The starting design is an antibody Fv, modelled with its light-chain loops over a helical patch of the target and its heavy-chain loops reaching toward the neighbouring strands. The target is a NUDIX domain-containing protein from Verrucomicrobiota, possibly a single domain of it.

Target sequence: MKRLTEYHGWVRRRGNVLLEQSHQRWRGLWILPRLLSRPLGSEPLHASEFPFTHHRITLEVFGVGEAPVAEESQRWFALDELAATPVPSPHRRALTALLGN

Starting design: VH: EVQLQESGPGLVKPSETLSLTCTVSGFSLTSSHVSWVRQPPGKGLEWLGVMLDNGNAFYNSVFKSRLTISKDNSKNQVSLKLSSVTAADTAVYYCARRQPRSALVDYWGQGTLVTVSS VL: DIVLTQSPDSLAVSLGERATINCRASESVTAYGRTLLHWFQQKPGQPPKLLIYRASSRASGIPDRFSGSGSRTDFTLTISSLQAEDVAVYYCHQPINGRWTFGGGTKVEIK

This is the structural model for those sequences.
């Protein structure tokens, strides 16, 4: 079994949360924004593990200082809409932990 | 004034594709979402899916294999296609505006009855 | 999926009397401090109309005789003084995790 670590951003603005539409696993569902690499000198705000196919994936979520303009695949979600948006289980757990249930 | 109007054939043969169009006015498809909801005769409401303002769609997983929702912003139209229909797909079909921030459905079309029969 | 069970299936109430409709969810419909349980009114031959949102907030233009209450899994819609124009089917609705469900409906009639 191969082990991977994936890095995602926690970006908030005026009570909204930034998500992006996945183009890989869970294609079409909304996930926390993917980071290209682990932020230097930062500790994750949330970390968990989940299995997927032949991998065990560690999900690490980091605070990101600023993202004023969403990229094409990204969208700001208010909390009511976020609760009503289909999000894969590992990312839903991260959202719940970071928003305080 | 916000308005939504469903249109399409009222009769569809089994195994064929049900196609409907929702024509909107009084708001832009680039700033609101449009949901499709159906109601079989004498029964309750069933959500089918939503077309978001950014052009992405979400589907009820029950229908995902048979359902396509698309839009044309310049024509103010949202389309629904449901393939391989059976008698169980006979229903009144509604389109409705969905608020982006609250996910609430605040305006509905009048609905159009689609009957699946040979 | 979260199943919404409404009771009663139908209700006959005299004009001016109180009508009470219940909705029970199989799981909590509260997320992030928000209760996502909504009520719709559907009069004969008409599309549904939003009546109450987030369990207890009246939609624009809804008379104050309509009120909603409840939390987590148990919810109530109350019509404090039934009017003839309130004859309709009432549906509860939840959208949690993008898997929207509706209750089976409660038909309200004049006794």
């Amino acid at each position: 079994m191969k082990r991977l670590t994936e890095y995602h951003g926690w970006v908030r603005r005026r009570g909204n949360v930034l998500l992006e539409q996945s183009h890989q696993r869970w294609r079409g569902l909304w996930i926390l924004p993917r980071l290209l690499s682990r932020p230097l000198g930062s500790e994750p705000l949330h970390a968990s593990e989940f299995p997927f196919t032949h991998h065990r994936i560690t999900l690490e979520v980091f605070g990101v200082g600023e993202a004023p303009v969403a990229e094409e695949s990204q969208r700001w979600f208010a909390l009511d809409e976020l609760a009503a948006t289909p999000v894969p289980s590992p990312h839903r757990r991260a959202l719940t932990a970071l928003l305080g249930n | 004034e916000v308005q939504l109007q469903e249109s399409g054939p009222g009769l569809v043969k089994p195994s064929e594709t049900l196609s409907l169009t929702c024509t909107v006015s009084g708001f832009s498809l680039t700033s609101s979402h449009v949901s499709w909801v159906r109601q079989p005769p004498g029964k309750g409401l069933e959500w089918l899916g939503v077309m978001l303002d950014n052009g992405n769609a979400f589907y009820n997983s029950v229908f995902k294999s048979r359902l396509t929702i698309s839009k044309d912003n310049s024509k103010n139209q949202v389309s629904l296609k449901l393939s391989s229909v059976t008698a169980a797909d006979t229903a009144v079909y509604y389109c409705a505006r969905r608020q982006p921030r609250s996910a609430l459905v605040d305006y509905w079309g009048q609905g159009t009855l689609v009957t699946v029969s040979s | 999926d979260i199943v919404l069970t409404q009771s009663p299936d139908s209700l006959a109430v005299s004009l001016g009397e109180r009508a009470t409709i219940n909705c029970r969810a199989s799981e909590s419909v509260t997320a992030y401090g928000r209760t996502l349980l909504h009520w719709f009114q559907q009069k004969p031959g008409q599309p549904p109309k939003l009546l109450i949102y987030r369990a207890s907030s009246r939609a624009s233009g809804i008379p104050d005789r309509f009120s909603g209450s409840g939390s987590r899994t148990d919810f109530t819609l109350t019509i404090s003084s039934l009017q003839a124009e309130d004859v309709a089917v009432y549906y509860c609705h939840q959208p949690i995790n993008g898997r929207w469900t509706f209750g089976g409906g409660t038909k309200v009639e004049i006794k």

Numbering runs sequentially along each chain. Antibody residues are marked heavy or light, and the rest belong to the target. All structures and binding effects here come from evaluating computer-built interfaces, not from measurement.

Light Tyr32 lies against Leu82, Ala83, Leu95, Thr96 and Leu99 and hydrogen-bonds to Arg92. Light Arg34 and light Arg54 form salt bridges with Asp80, with light Leu36 packed alongside. In CDR-L3, light Asn97 and light Gly98 make backbone hydrogen bonds with Ala83 and Ala84. Heavy His33 hydrogen-bonds to Glu81, heavy Asp53 pairs with Arg75, heavy Asn56 meets Gln21, and heavy Phe58 rests on Pro86. This design is the current lead as the steps begin.

Heavy Leu52Lys is predicted to be damaging. The CDR-H2 leucine only grazes Trp30, and the lysine variant cannot be placed reliably on the target. A charge may be unwelcome at this partly hydrophobic edge, though so faint a contact explains little.

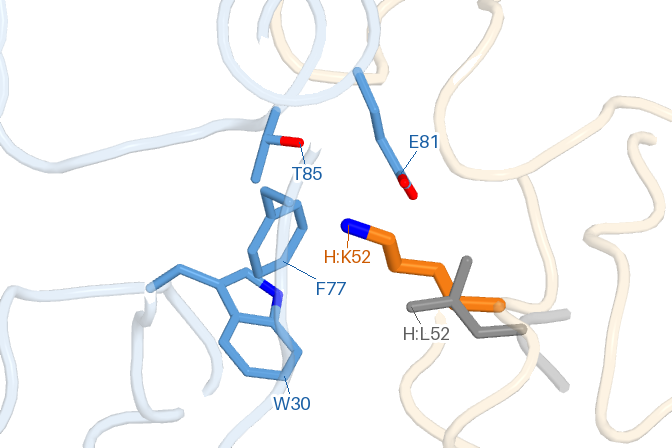
Heavy Leu52Lys overlaid on the earlier pose near Trp30 and Phe77, with the old side chain gray, the new one orange and target residues blue. Each close-up shows one of several predicted models, with close polar atoms joined by dashes; a bond that most other predictions lack is treated as absent in the text.

Light Leu36Ser is expected to hurt. The CDR-L1 leucine covers Asp80 and Ala83, whereas the serine variant has no dependable pose. A short polar side chain probably leaves that stretch of helix poorly covered.

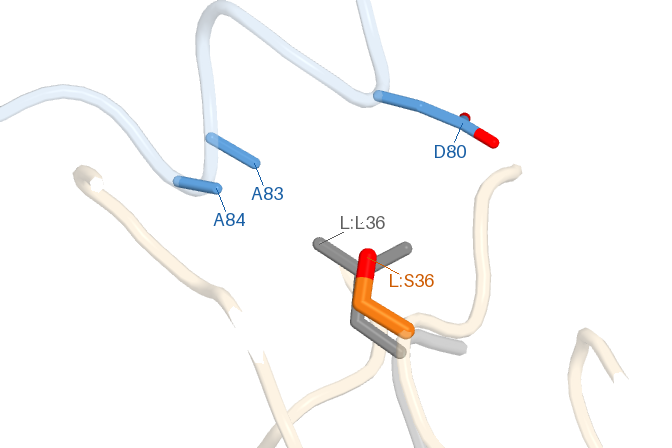
Light Leu36Ser overlaid on the earlier pose beside Asp80, Ala83 and Ala84.

Heavy His33Asn + heavy Arg101Ser + light Asn97Thr is predicted to be damaging as a set. It replaces the side chains that hydrogen-bond to Glu81 and Arg92, along with a CDR-H3 arginine that makes only glancing contact. The resulting pose is uncertain, and no single mutation can be blamed.

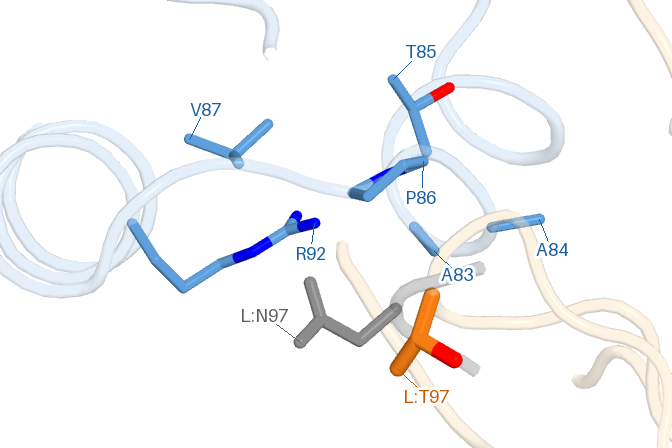
Light Asn97Thr overlaid on the earlier pose near Ala83, Pro86 and Arg92.

Heavy Arg101Trp, too, is expected to hurt. The arginine skims Asn16, Ala78, Asp80 and Glu81, and with tryptophan no convincing pose emerges. The large, rigid ring may be hard to fit against this polar surface.

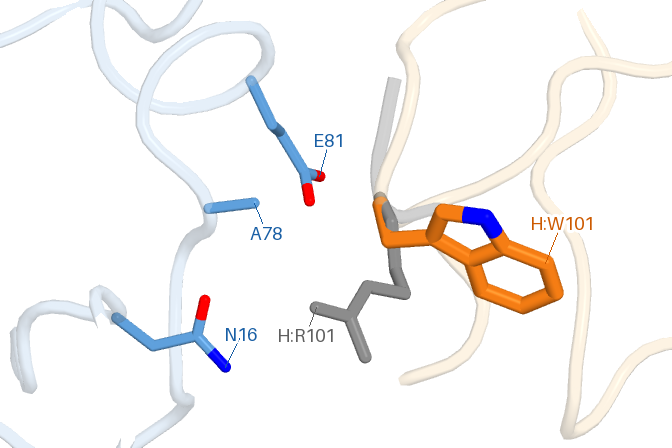
Heavy Arg101Trp overlaid on the earlier pose near Asn16, Ala78 and Glu81.

For heavy Phe58Leu + light Leu36Gly + light Asn97Arg, the prediction is damaging, with no reliable pose. Glycine removes the side chain covering Asp80 and Ala83, arginine brings positive charge near Arg92, and leucine replaces the ring on Pro86. Any of these could contribute.

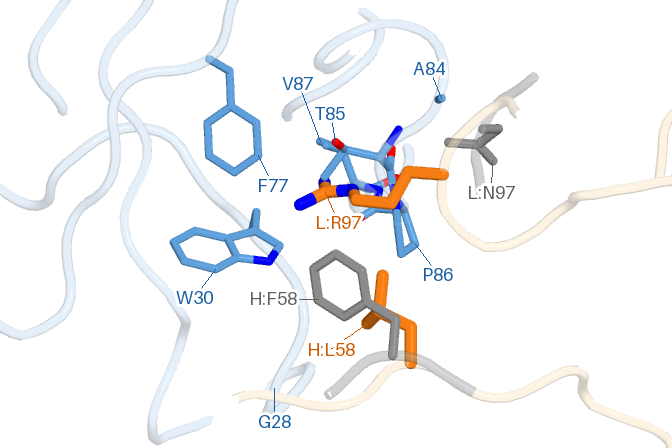
Light Asn97Arg and heavy Phe58Leu overlaid on the earlier pose around Ala84, Thr85 and Pro86.

Light Arg54Pro is predicted to be damaging. The arginine's salt bridge with Asp80 is one that proline cannot make, and proline may also distort CDR-L2. The variant's position on the target is unresolved, so the starting design remains the current lead.

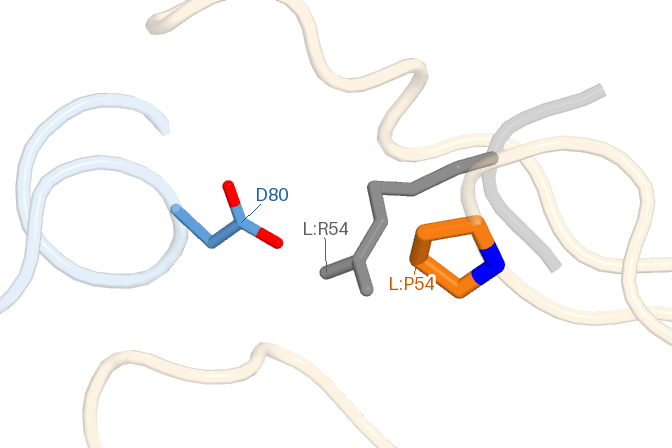
Light Arg54Pro overlaid on the earlier pose opposite Asp80.

Heavy Arg101Ser, now alone, is predicted to be strongly advantageous and becomes the current lead. Serine still only brushes Ala78, Asp80 and Glu81, but the light chain settles differently. Light Ala31 gains packing against Ala83 and light Leu36 against Ala84. Light Tyr32 and light Asn97 lose their hydrogen bonds to Arg92, which the asparagine now leans against. Removing a long side chain plausibly lets the Fv seat better. The earlier set containing this mutation therefore probably suffered from its other members, or from the combination.

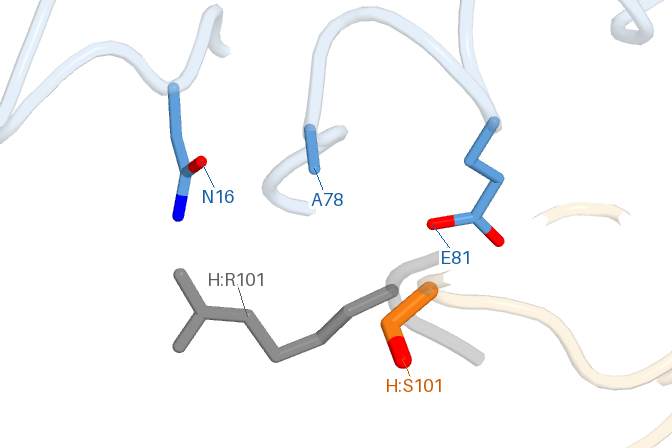
Heavy Arg101Ser near Asn16, Ala78 and Glu81.

Light Leu36Arg is expected to hurt badly. In the current lead the leucine sits on Ala83 and Ala84, and the arginine variant finds no settled pose. Although Asp80 is close, these alanines seem to need a nonpolar partner, and light Arg34 and light Arg54 already supply positive charge.

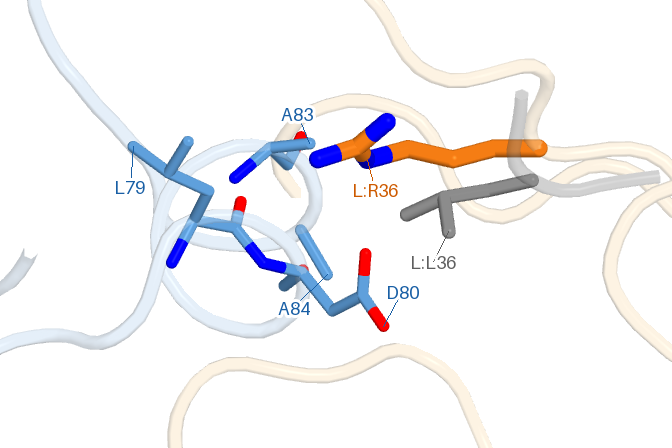
Light Leu36Arg overlaid on the earlier pose near Asp80, Ala83 and Ala84.

Light Ala31Asp is predicted to be severely damaging. The alanine meets Ala83, while the aspartate variant cannot be positioned with confidence. A carboxylate pressed against a methyl group would likely shed water without gaining a partner.

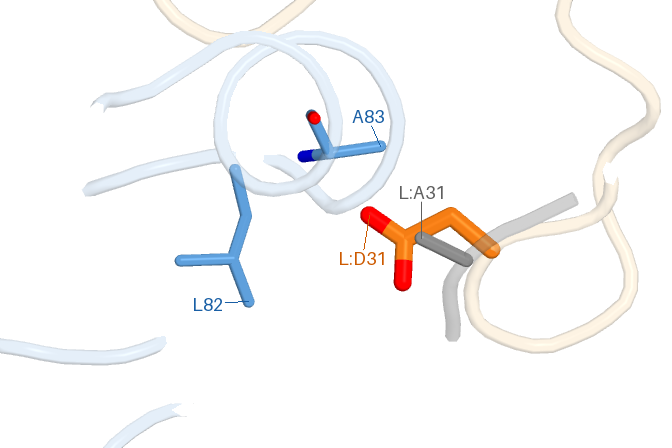
Light Ala31Asp overlaid on the earlier pose beside Leu82 and Ala83.

Light Leu36Met is expected to help, and it is carried into the current lead. Packing shifts from Ala83 and Ala84 to Asp80 and Ala83. Methionine keeps the nonpolar length that serine, glycine and arginine fail to offer, and its flexible, unbranched chain may follow the helix better than leucine.

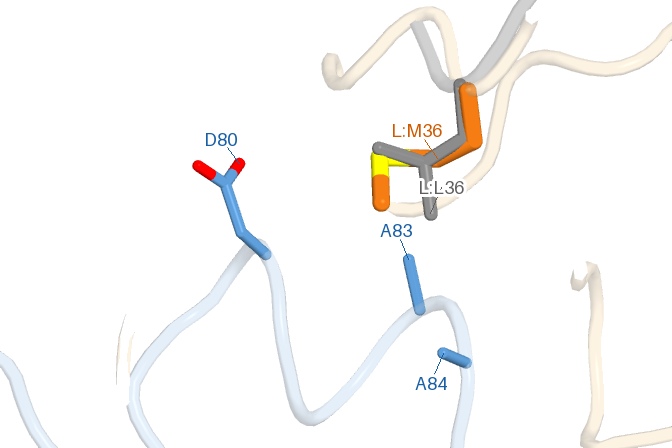
Light Leu36Met against Asp80, Ala83 and Ala84.

Heavy Phe58Ile + light Pro95Leu + light Asn97Asp is predicted to be advantageous, and all three join the current lead. The isoleucine keeps the contact with Pro86, and the leucine keeps the one with Ala84. The aspartate preserves the backbone hydrogen bond to Ala83 and forms a salt bridge with Arg92, giving up the asparagine's contacts with Pro86 and the Val87 backbone. Heavy Ala103 comes to rest on Asp80, while heavy Asn56 loses its hydrogen bond to Gln21. The new charge pair is an appealing explanation, but the gain belongs to the set.

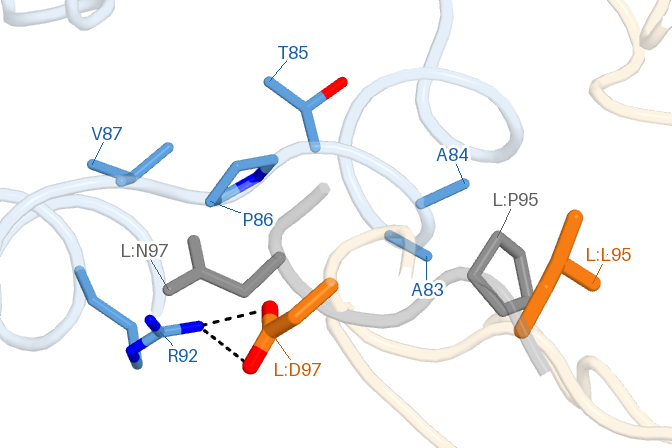
Light Asn97Asp and light Pro95Leu near Ala83, Ala84 and Arg92.

Heavy Asp53Glu + light Arg34Asn + light Gly98Ala is expected to hurt greatly. The glutamate loses the salt bridge to Arg75. The asparagine gives up the one to Asp80 and hydrogen-bonds to the Leu79 backbone, while the alanine keeps the backbone bond to Ala84 and touches Pro86. Glu81 loses its hydrogen bond to heavy His33, along with two links the current lead has acquired: a salt bridge from heavy Arg98 and a backbone bond from heavy Ser101. New CDR-H2 contacts with Gln21 and Pro86 apparently do not compensate.

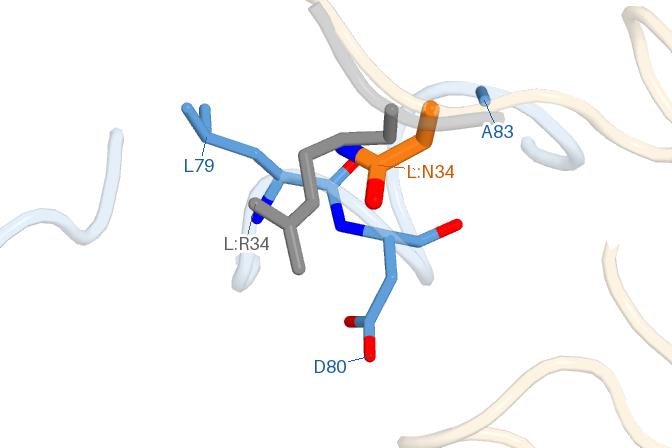
Light Arg34Asn beside Leu79, Asp80 and Ala83.

Heavy Arg98Glu + heavy Ser101His + light Arg54Lys is predicted to be tolerated, about level with the current lead, and is not kept. The lysine maintains the salt bridge to Asp80, but the glutamate and histidine lose their predecessors' bonds to Glu81. Heavy His33 also lets go of Glu81, heavy Asp53 moves near its like charge, heavy Ala103 leaves Asp80, and light Asp97 parts from Arg92. The contacts do not explain why so many losses cost so little.

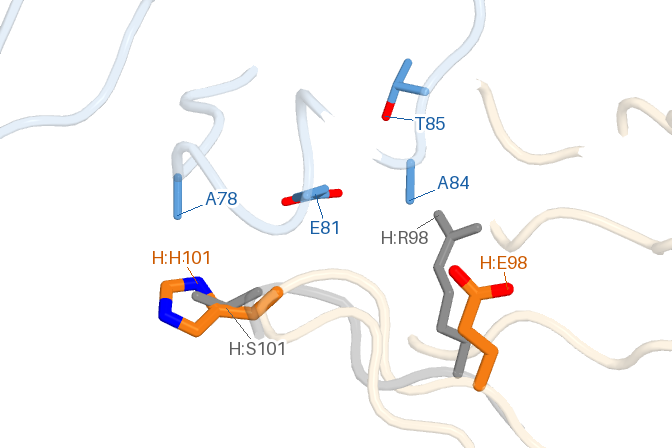
Heavy Ser101His and heavy Arg98Glu near Ala78, Glu81 and Ala84.

Taken alone, heavy Asp53Glu is predicted to be damaging. The salt bridge with Arg75 survives, but heavy His33 loses Glu81, and both heavy Ala103 and light Met36 come off Asp80. The extra methylene may preserve the charge pair at the cost of shifting the Fv.

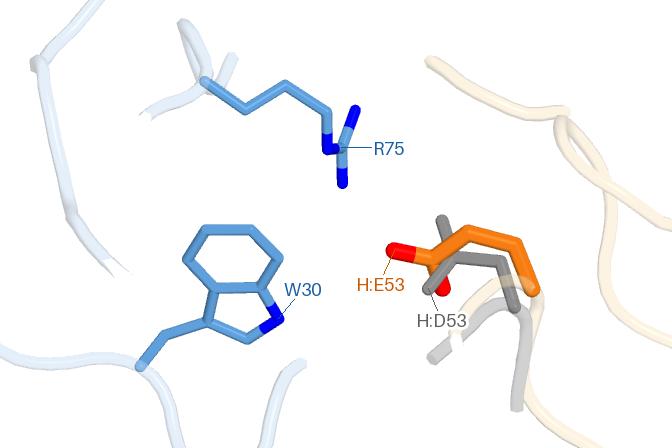
Heavy Asp53Glu near Trp30 and Arg75.

Light Gly98Ala by itself is also expected to hurt. The backbone bond to Ala84 holds, yet heavy His33 and heavy Arg98 disengage from Glu81, and heavy Ala103 from Asp80. Even a methyl group may be enough to alter how CDR-L3 meets the target.

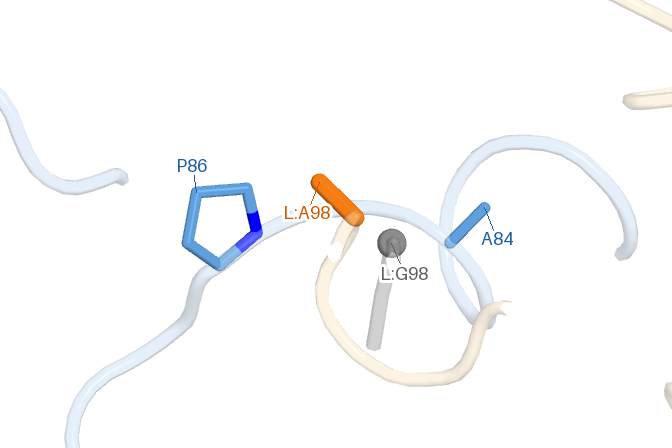
Light Gly98Ala next to Ala84 and Pro86.

With light Ala31Leu, the predicted effect is damaging. Leucine contacts Ala83 just as alanine does, while heavy Asn54 gains packing on Gln21 and heavy Asn56 a hydrogen bond to the Gly28 backbone. These contacts do not account for the decline, though the aspartate result also fits a site that prefers something small.

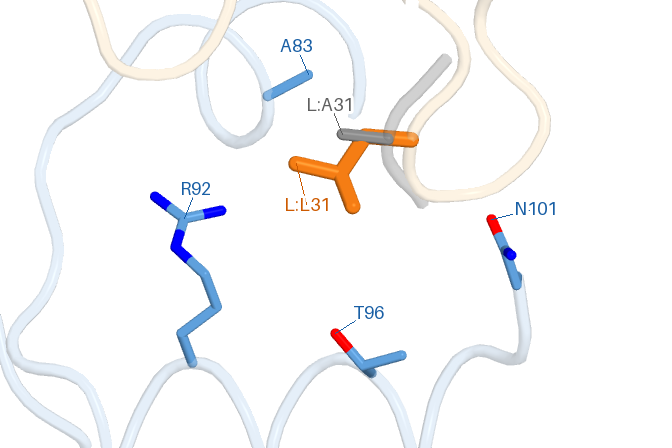
Light Ala31Leu near Ala83, Arg92 and Thr96.

Heavy Arg98Leu is predicted to be highly damaging. The salt bridge with Glu81 disappears, and leucine finds no lasting contact. Heavy Ser101 loses Glu81 and heavy Ala103 loses Asp80, despite new hydrogen bonds from heavy Asn56 to Gln21 and light Asp97 to the Val87 backbone. Since glutamate here is tolerated within a set, the lost bridge may not be the whole cause, and a nonpolar residue may unsettle CDR-H3.

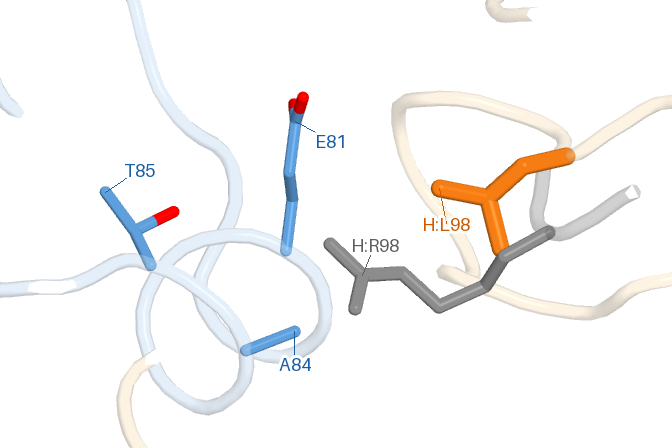
Heavy Arg98Leu near Glu81, Ala84 and Thr85.

Heavy Leu104Asp is expected to hurt severely. Neither side chain makes steady contact with the target, yet heavy His33, heavy Arg98 and heavy Ser101 all lose their bonds to Glu81. The leucine probably supports the shape of CDR-H3 from behind.

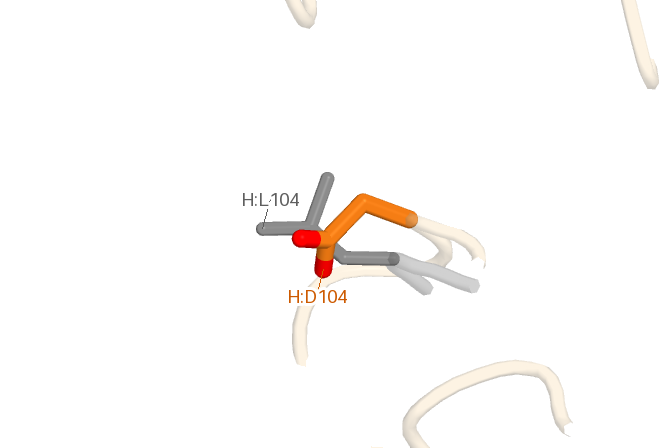
Heavy Leu104Asp, with no target residue close enough to be drawn.

The best design overall is the current lead, carrying heavy Phe58Ile + heavy Arg101Ser + light Leu36Met + light Pro95Leu + light Asn97Asp. It has a confidently modelled interface and is predicted to bind far better than the start.

Final design: VH: EVQLQESGPGLVKPSETLSLTCTVSGFSLTSSHVSWVRQPPGKGLEWLGVMLDNGNAIYNSVFKSRLTISKDNSKNQVSLKLSSVTAADTAVYYCARRQPSSALVDYWGQGTLVTVSS VL: DIVLTQSPDSLAVSLGERATINCRASESVTAYGRTMLHWFQQKPGQPPKLLIYRASSRASGIPDRFSGSGSRTDFTLTISSLQAEDVAVYYCHQLIDGRWTFGGGTKVEIK

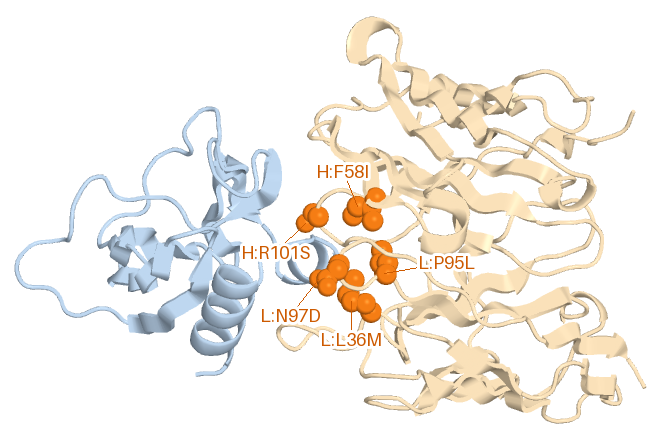
The whole final complex, with the target pale blue, the binder pale orange and side chains that differ from the start as orange spheres.

The predictions favor a binder that covers the helix from Leu79 to Ala84 with nonpolar groups and matches the charges around it. Ala83 suits a small side chain at light 31 and a flexible hydrophobic one at light 36. Light Tyr32 spans the adjoining hydrophobic patch, though no step tests it. Asp80 takes positive partners at light 34 and 54, Arg75 prefers the short aspartate at heavy 53, and Arg92 pairs with aspartate at light 97. That aspartate and the aliphatic residues at heavy 58 and light 95 are supported only as a group.

Glu81 is held by heavy His33, heavy Arg98 and the backbone of a small residue at heavy 101, and several damaging mutations loosen this arrangement from a distance. Light Gly98 and the supporting heavy Leu104 are best kept. The predictions argue against charge at light 31, light 36, heavy 52 or heavy 104, a short side chain at light 36, leucine at heavy 98, proline at light 54, and added bulk at light 31, light 98 or, as tryptophan, heavy 101.